Researcher: The target is a toxin SymE-like domain-containing protein from Enterobacterales: MSIQAAFYQGELPALTLTGRELAQAGFTANTLFRISLYRNGLILTRLDEDTDIAALLAELDGHDREGADWIRENGELYLAGDWLTRSGLPGQSLNIELLPGKIIIIRAEVGTMLA

The starting binder is a nanobody: QVQLVETGGGLVQAGGSLRLSCAASGNLSGLLLMGWFRQAPGKQRELVAAIYSDGSLQYADSVKGRFTISRDNTKGSVYLQMNSLKPEDTAVYYCAAFLREEYEGIKAYWGRGTQVTVSS

Here is the predicted structure of the unmutated complex.
Amino acid sequence: MSIQAAFYQGELPALTLTGRELAQAGFTANTLFRISLYRNGLILTRLDEDTDIAALLAELDGHDREGADWIRENGELYLAGDWLTRSGLPGQSLNIELLPGKIIIIRAEVGTMLA
Amino acid sequence: QVQLVETGGGLVQAGGSLRLSCAASGNLSGLLLMGWFRQAPGKQRELVAAIYSDGSLQYADSVKGRFTISRDNTKGSVYLQMNSLKPEDTAVYYCAAFLREEYEGIKAYWGRGTQVTVSS
């Protein structure tokens, strides 16, 4: 099992996740997911296809610890902006746990290898 | 940046009609949907109607059959035709646009709102 993570340090930090394991966990192309800022990282939660998108987006507006996005058409999960900075993840080794409909991204302990 | 301006609100008798307009200006690249939300005093803001970038429509159950959303893509304007109005429709109506921006994720833009008051 492998998932590939790549940080990009441009004007704003960005993180891209790729790999077959994303789809196996239910994060397929164009799937909507919620982003929750956690004290040590991020929690991503897949949302069902019958989600009321307009209501969700209006609910999340103005919250600085919650957001939403879609898996890109090419199957990549892309995160950027203040979310990533506030998570404390840029520049860190990551521990990425994939569960059905959920991805947990946290800082890895010293010496832990990325997946 | 996107700016949204609503017009068309006012006072109307129950059973009457109003047409709301929302003029959008600025860069609409990445538009996911535009729509109308409303907020009555003491209540949470709720979706009224939305039109998605793929053309699909969404309506709150409480307004189905009475309200019609439409969009003029050439002008970037969104309209809400409200028929058979009821006192329960009294609220401030907000135009909203949601865009996927490359480095900011999904961003919301809101108009200042227009008051709709339906008297019995």
């Amino acid at each position: 099992m492998s998932i590939q993570a790549a940080f990009y340090q441009g004007e704003l930090p960005a993180l891209t996740l790729t790999g077959r394991e994303l789809a196996q966990a239910g994060f397929t192309a164009n799937t909507l997911f919620r982003i929750s800022l956690y004290r040590n990282g991020l929690i991503l939660t897949r949302l069902d296809e019958d989600t009321d998108i307009a209501a969700l987006l209006a609910e999340l507006d103005g919250h600085d610890r919650e957001g939403a996005d879609w898996i890109r058409e090419n199957g990549e999960l892309y995160l950027a902006g203040d979310w990533l900075t506030r998570s404390g993840l840029p520049g860190q080794s990551l521990n990425i746990e994939l569960l059905p409909g959920k991805i947990i991204i946290i800082r890895a302990e010293v010496g832990t290898m990325l997946a | 940046q996107v700016q949204l301006v609503e017009t068309g609100g006012g006072l109307v008798q129950a059973g009457g009609s109003l047409r709301l307009s929302c003029a959008a200006s600025g860069n609409l690249s990445g538009l996911l949907l535009m729509g109308w939300f409303r907020q009555a005093p003491g209540k949470q803001r709720e979706l009224v109607a939305a039109i998605y970038s793929d053309g699909s429509l969404q309506y709150a159950d409480s307004v189905k059959g009475r309200f019609t959303i439409s969009r003029d893509n050439t002008k970037g304007s969104v309209y809400l035709q409200m028929n058979s109005l009821k006192p329960e429709d009294t609220a401030v109506y907000y135009c909203a646009a949601f865009l996927r921006e490359e480095y900011e994720g999904i961003k919301a833009y809101w108009g200042r709102g227009t008051q709709v008051t339906v008297s019995s």

Where do they meet?

Modeller: Numbering each chain sequentially, the binder's framework, CDR2 and part of CDR3 cover a target helix bearing Ile53, Ala54, Leu57 and Ala58, flanked by Asp52 and Asp61. CDR3 also reaches the target's strand residues Asp69, Trp70 and Arg72. Every structure and outcome here is a computed prediction, with no experimental measurement behind it.

Researcher: The starting design is the incumbent. Rate binder Ala50 to Tyr as positive, negative or null for affinity.

Modeller: Strongly negative, the prediction says. Ala50, in CDR2, just grazes the target's Ala54, and the tyrosine variant has no reliable docking position. There is probably too little room for a ring.

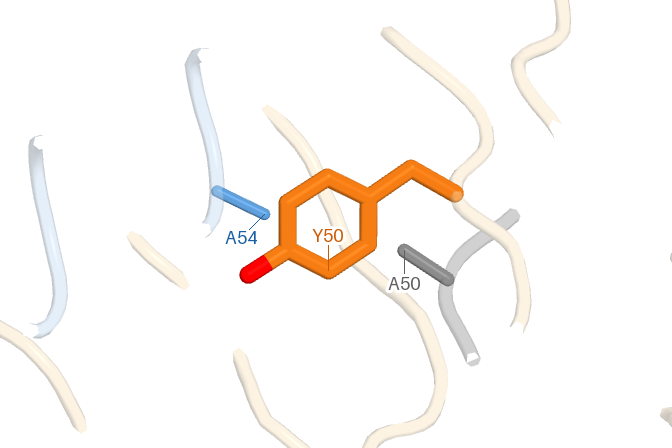
Ala50 to Tyr near target Ala54, with the old side chain gray, the new one orange and target residues blue. These views use one predicted model apiece and draw its polar contacts as dashes; the text counts only contacts that most of the models share.

Researcher: Do Tyr52 to Ser, Phe98 to Leu and Glu102 to Ser together reduce affinity?

Modeller: Yes, predicted affinity falls sharply. In the incumbent, CDR2's Tyr52 rests against target Ile53 and hydrogen-bonds to the Ala54 backbone. In CDR3, Phe98 covers target Leu57 and Ala58, while Glu102 brushes Tyr78 and Ala80. The variant cannot be placed confidently. Losing two rings from the helix may matter, but the replacements aren't separated here.

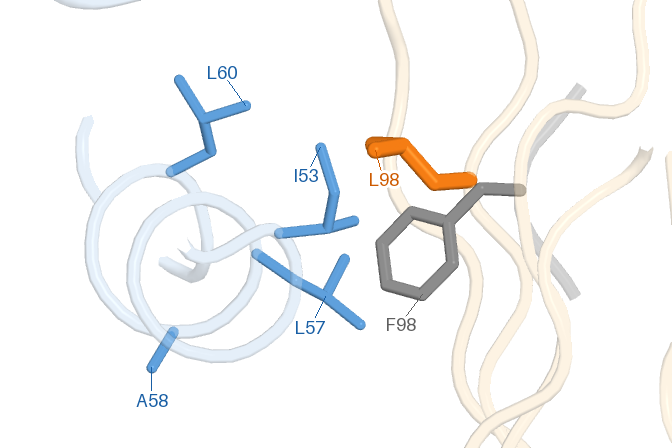
Phe98 to Leu, with target Ile53, Leu57, Ala58 and Leu60.

Researcher: Would Ala50 to Val be a step backward?

Modeller: Yes, modelled binding worsens, though less than with tyrosine. Valine packs against target Ala54, which alanine only skims. More contact need not help: the branched side chain may crowd the helix.

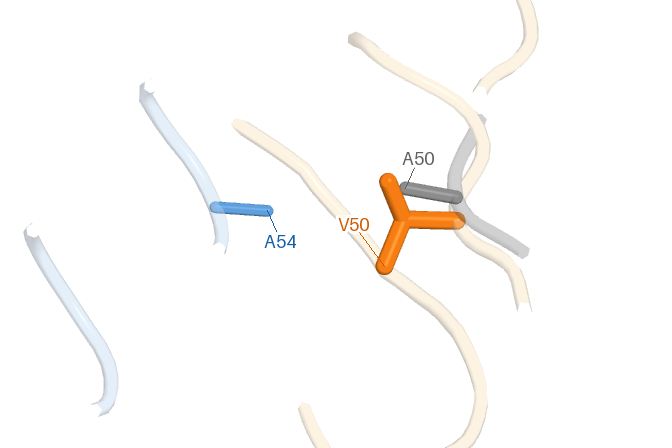
Ala50 to Val beside target Ala54.

Researcher: Suppose someone swaps in Arg100 to Asp. Is that an upgrade?

Modeller: No, a large predicted downgrade. Arg100, in CDR3, forms a salt bridge with target Asp69, despite lying near the positive Arg72. Aspartate is much shorter and could repel Asp69, and no dependable complex emerges.

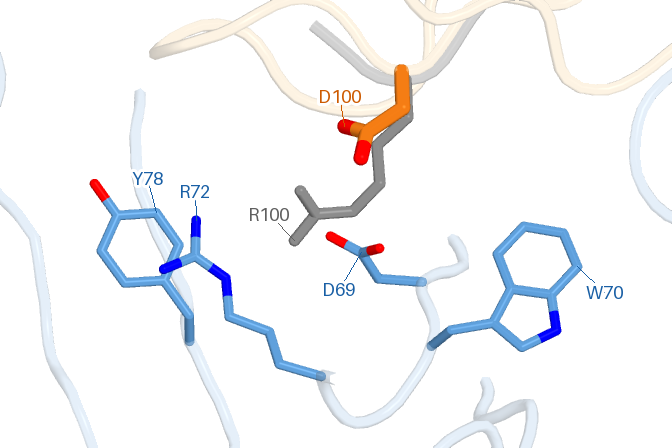
Arg100 to Asp, overlaid on the earlier pose, with target Asp69, Trp70, Arg72 and Tyr78.

Researcher: Rate Gln58 to Tyr for affinity.

Modeller: Strongly negative, by prediction. The binder's Gln58, in CDR2, hydrogen-bonds to target Asp52. With tyrosine the binding arrangement is uncertain, perhaps because a rigid ring cannot fit where the amide sits.

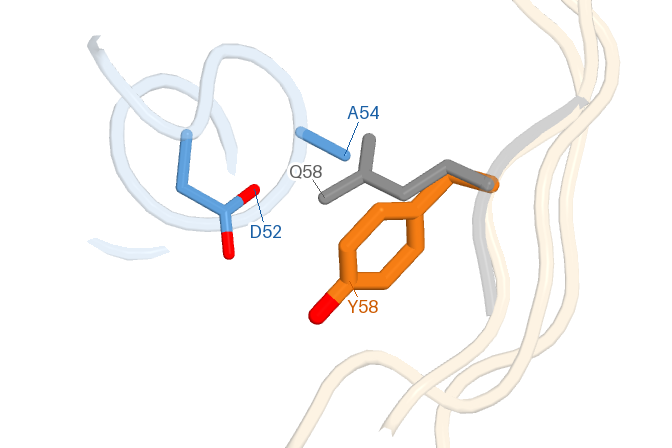
Gln58 to Tyr, overlaid on the earlier pose, with target Asp52 and Ala54.

Researcher: Does Tyr52 to Lys alone reduce affinity?

Modeller: Yes, computed affinity drops steeply, and the binder finds no convincing position. Lysine can donate hydrogen bonds, but a flexible, charged chain is presumably a poor substitute for a ring lying on target Ile53 while bonding to the Ala54 backbone.

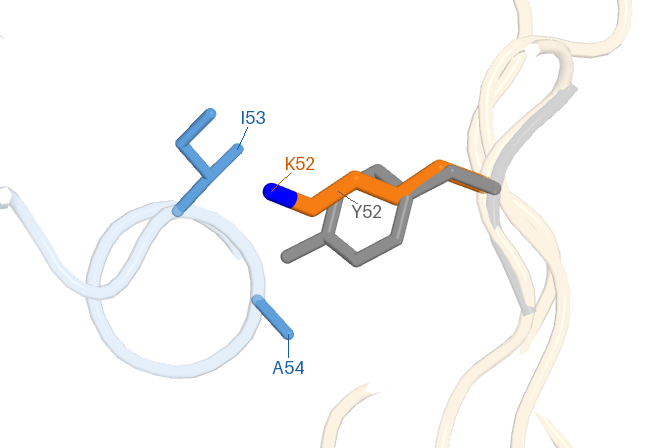
Tyr52 to Lys, overlaid on the earlier pose, with target Ile53 and Ala54.

Researcher: Would Ala50 to Leu be a step backward?

Modeller: Yes, a long one in the prediction, with no trustworthy pose. Valine costs something, and the larger leucine and tyrosine cost much more, suggesting a tight space opposite target Ala54.

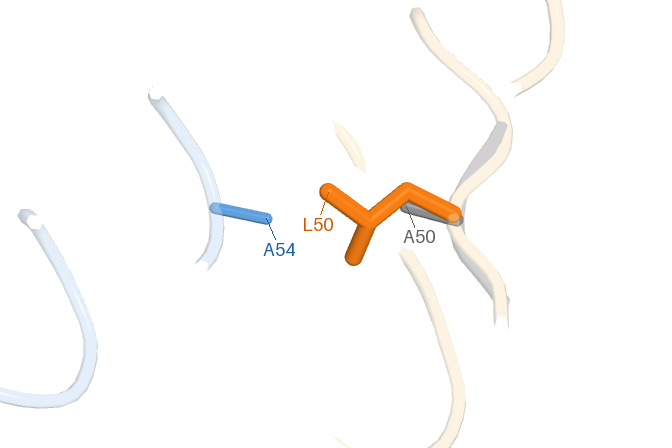
Ala50 to Leu, overlaid on the earlier pose, with target Ala54.

Researcher: Suppose the replacement is Arg100 to Ser. An upgrade?

Modeller: No, a major computed downgrade, again without a reliable pose. Serine cannot form the salt bridge to target Asp69, but adds no negative charge, so repulsion cannot explain both losses here. Arginine's length, its charge or both seem to matter.

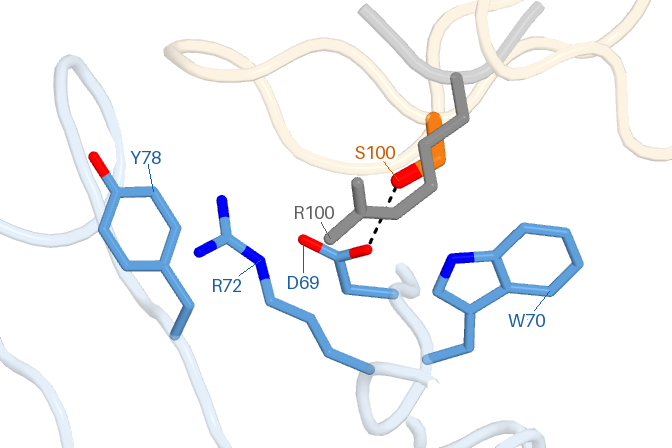
Arg100 to Ser, with target Asp69, Trp70, Arg72 and Tyr78.

Researcher: Rate Ala50 to Phe, Glu102 to Arg and Ile106 to Tyr as one round.

Modeller: The prediction is heavily negative, and the docking is unresolved. Ile106, in CDR3, normally nestles against target Leu57, Asp69 and Trp70, where tyrosine might be too bulky. Glu102 has only glancing contacts to lose. Phenylalanine at 50 fits the crowding pattern, but the blame cannot be assigned.

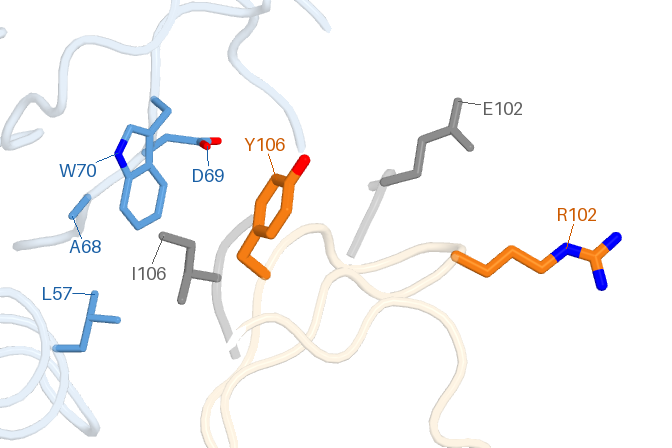
Ile106 to Tyr and Glu102 to Arg, overlaid on the earlier pose, with target Leu57, Ala68, Asp69 and Trp70.

Researcher: Does Glu104 to Arg reduce affinity?

Modeller: No, predicted affinity increases, and this becomes the incumbent. Glu104, in CDR3, grazes target Leu12; arginine grazes Leu12, Ala80 and Gly81. These light contacts don't explain the gain. Positive charge may suit the generally acidic target, though no new salt bridge appears.

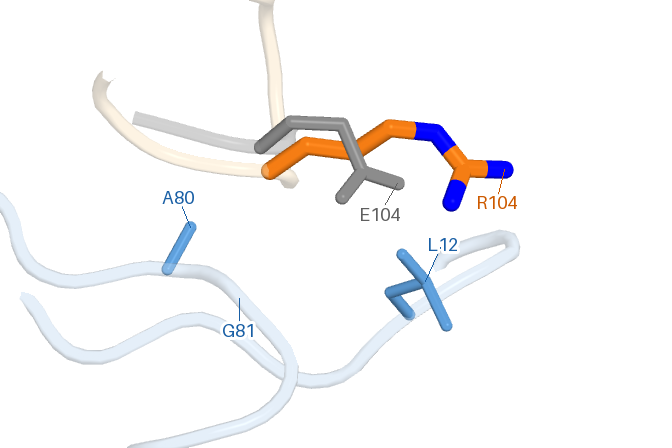
Glu104 to Arg, with target Leu12, Ala80 and Gly81.

Researcher: With Arg104 retained, would Tyr52 to Ser, Phe98 to Met and Ile106 to Val be a step backward?

Modeller: Yes, expected binding is far worse, and no pose is credible. All three original residues pack on the target helix, at Ile53, Leu57 or Ala58. Trimming them together plausibly leaves too little hydrophobic contact, though each one's share is unknown.

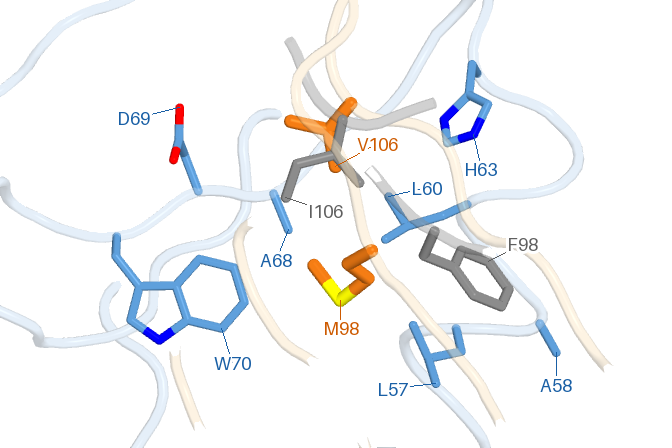
Ile106 to Val and Phe98 to Met, with target residues including Leu57, Ala58, Asp69 and Trp70.

Researcher: Suppose someone swaps in binder Ser53 to Gly. An upgrade?

Modeller: No, more of a wash in the prediction, so the incumbent stays. Neither residue at this CDR2 position keeps a lasting contact with the target. Elsewhere, the binder's Tyr103 trades packing on target Leu12 for a backbone hydrogen bond to Tyr78.

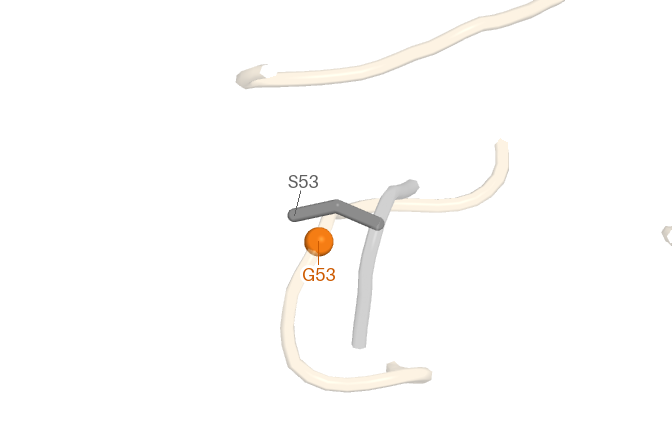
Ser53 to Gly, with no target residue near enough to draw.

Researcher: Rate Phe98 to Leu on its own.

Modeller: Strongly negative, as modelled. Leucine keeps target Leu57 but loses Ala58, and the binder shifts. Its framework residues Phe37 and Trp110 gain contact with Leu57, and Ile106 gains a backbone hydrogen bond with target Ala68. However, Phe37 leaves Ala58, Ile106 leaves Leu57, and Tyr52 loses its bond to Ala54. The phenylalanine ring apparently keeps its neighbours aligned on the helix.

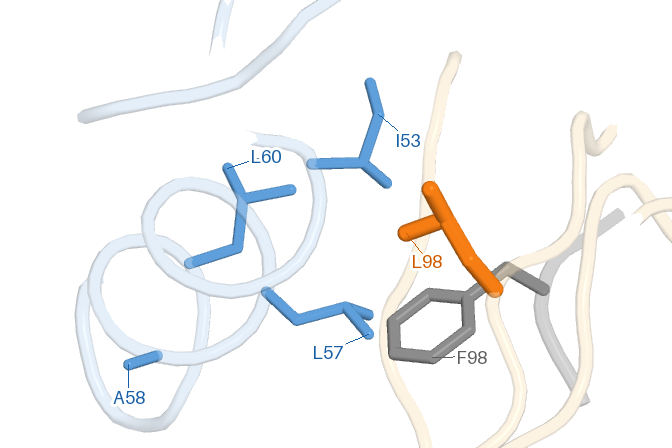
Phe98 to Leu, with target Ile53, Leu57, Ala58 and Leu60.

Researcher: Do Leu28 to Ile, Met34 to Ser and Tyr103 to Ile together reduce affinity?

Modeller: No, computed affinity rises, and all three enter the incumbent. Positions 28 and 34, in CDR1, make no steady target contact before or after. In CDR3, Tyr103 packs against target Tyr8 and Leu12, whereas isoleucine only brushes Leu12, Tyr78 and Ala80.

The binder's Glu102 gains a salt bridge and a backbone hydrogen bond with target Arg72, while Arg100 loses its bridge to Asp69, so that bridge looks dispensable. Binder Leu32 moves from target Trp70 to the target's own Leu32, and Ile106 also leaves Trp70. The loops may be settling more favorably, but no single replacement can take the credit.

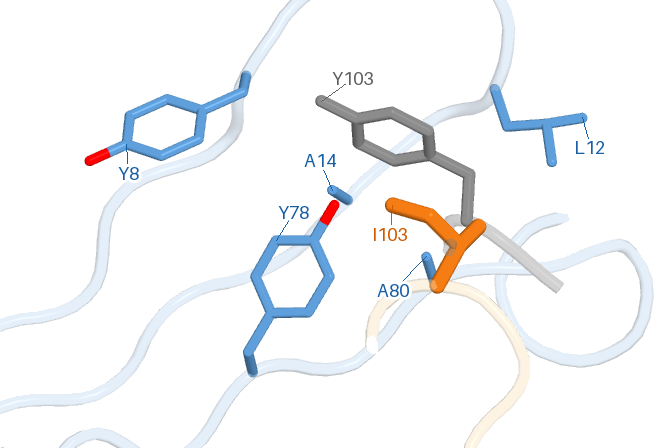
Tyr103 to Ile, with target Tyr8, Leu12, Ala14, Tyr78 and Ala80.

Researcher: Would Gln58 to Asn be a step backward?

Modeller: No, the prediction is more like standing still, and Gln58 stays. The shorter amide still hydrogen-bonds to target Asp52, which probably explains why it is tolerated where tyrosine is not.

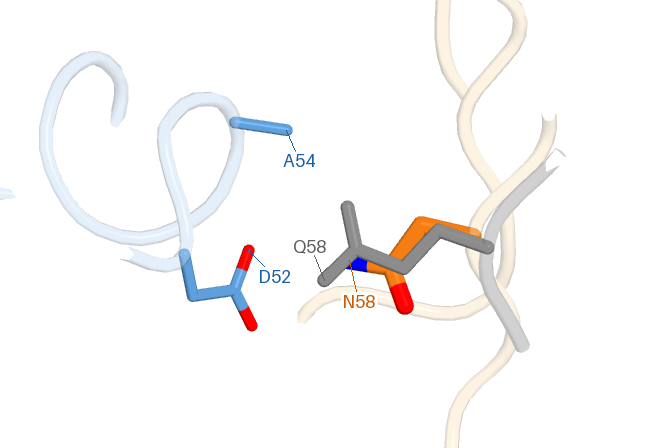
Gln58 to Asn, with target Asp52 and Ala54.

Researcher: Suppose someone swaps in Tyr52 to Phe, Phe98 to Asn and Ile103 to Phe. An upgrade?

Modeller: No, a steep predicted downgrade, with the binder's placement in doubt. Phe52 lacks the hydroxyl available for bonding to target Ala54, Asn98 brings a polar group to hydrophobic Leu57 and Ala58, and Phe103 adds bulk at a light contact. Any of these could contribute.

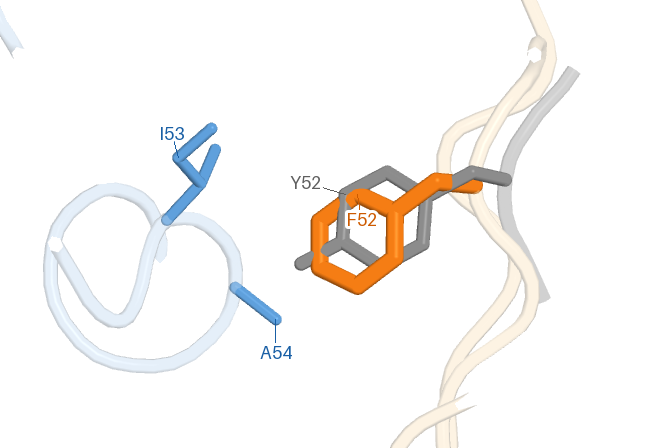
Tyr52 to Phe, overlaid on the earlier pose, with target Ile53 and Ala54.

Researcher: Which design is best overall?

Modeller: The one carrying Leu28 to Ile, Met34 to Ser, Tyr103 to Ile and Glu104 to Arg. Its predicted binding is far better than the start's, with a confidently modelled interface: QVQLVETGGGLVQAGGSLRLSCAASGNISGLLLSGWFRQAPGKQRELVAAIYSDGSLQYADSVKGRFTISRDNTKGSVYLQMNSLKPEDTAVYYCAAFLREEIRGIKAYWGRGTQVTVSS

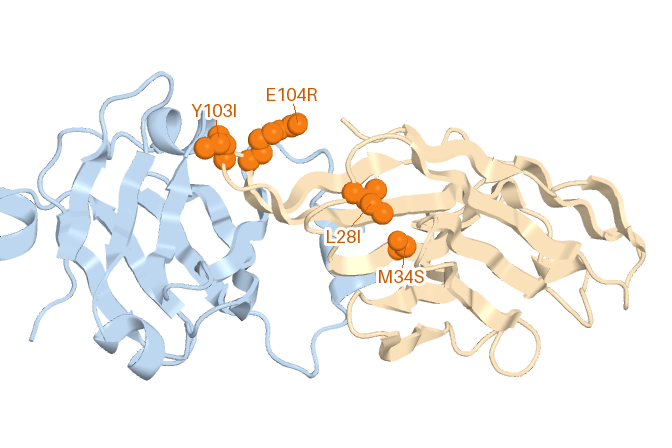
The final complex, with the target pale blue, the binder pale orange and the changed side chains as orange spheres.

Researcher: What does this target want from a binder?

Modeller: The predictions favor close hydrophobic cover of its helix: Phe98 over Leu57 and Ala58, and Tyr52 on Ile53 with a hydrogen bond to Ala54. The binder's Leu33, Phe37, Leu47, Ile106 and Trp110 complete that cover. At the edges, they favor an amide at binder position 58 for target Asp52, and retain Trp110's hydrogen bond to Asp61.

In CDR3, the favored design has a long Arg100 lying on target Trp70, an acidic Glu102 paired with Arg72, Ile106 bonded backbone to backbone with Ala68, and arginine at 104. The predicted gains come from the margins of the interface and beyond. Avoid enlarging the binder's Ala50, shortening Arg100, putting a bulky ring at 58, or giving up the aromatic side chains at 52 and 98.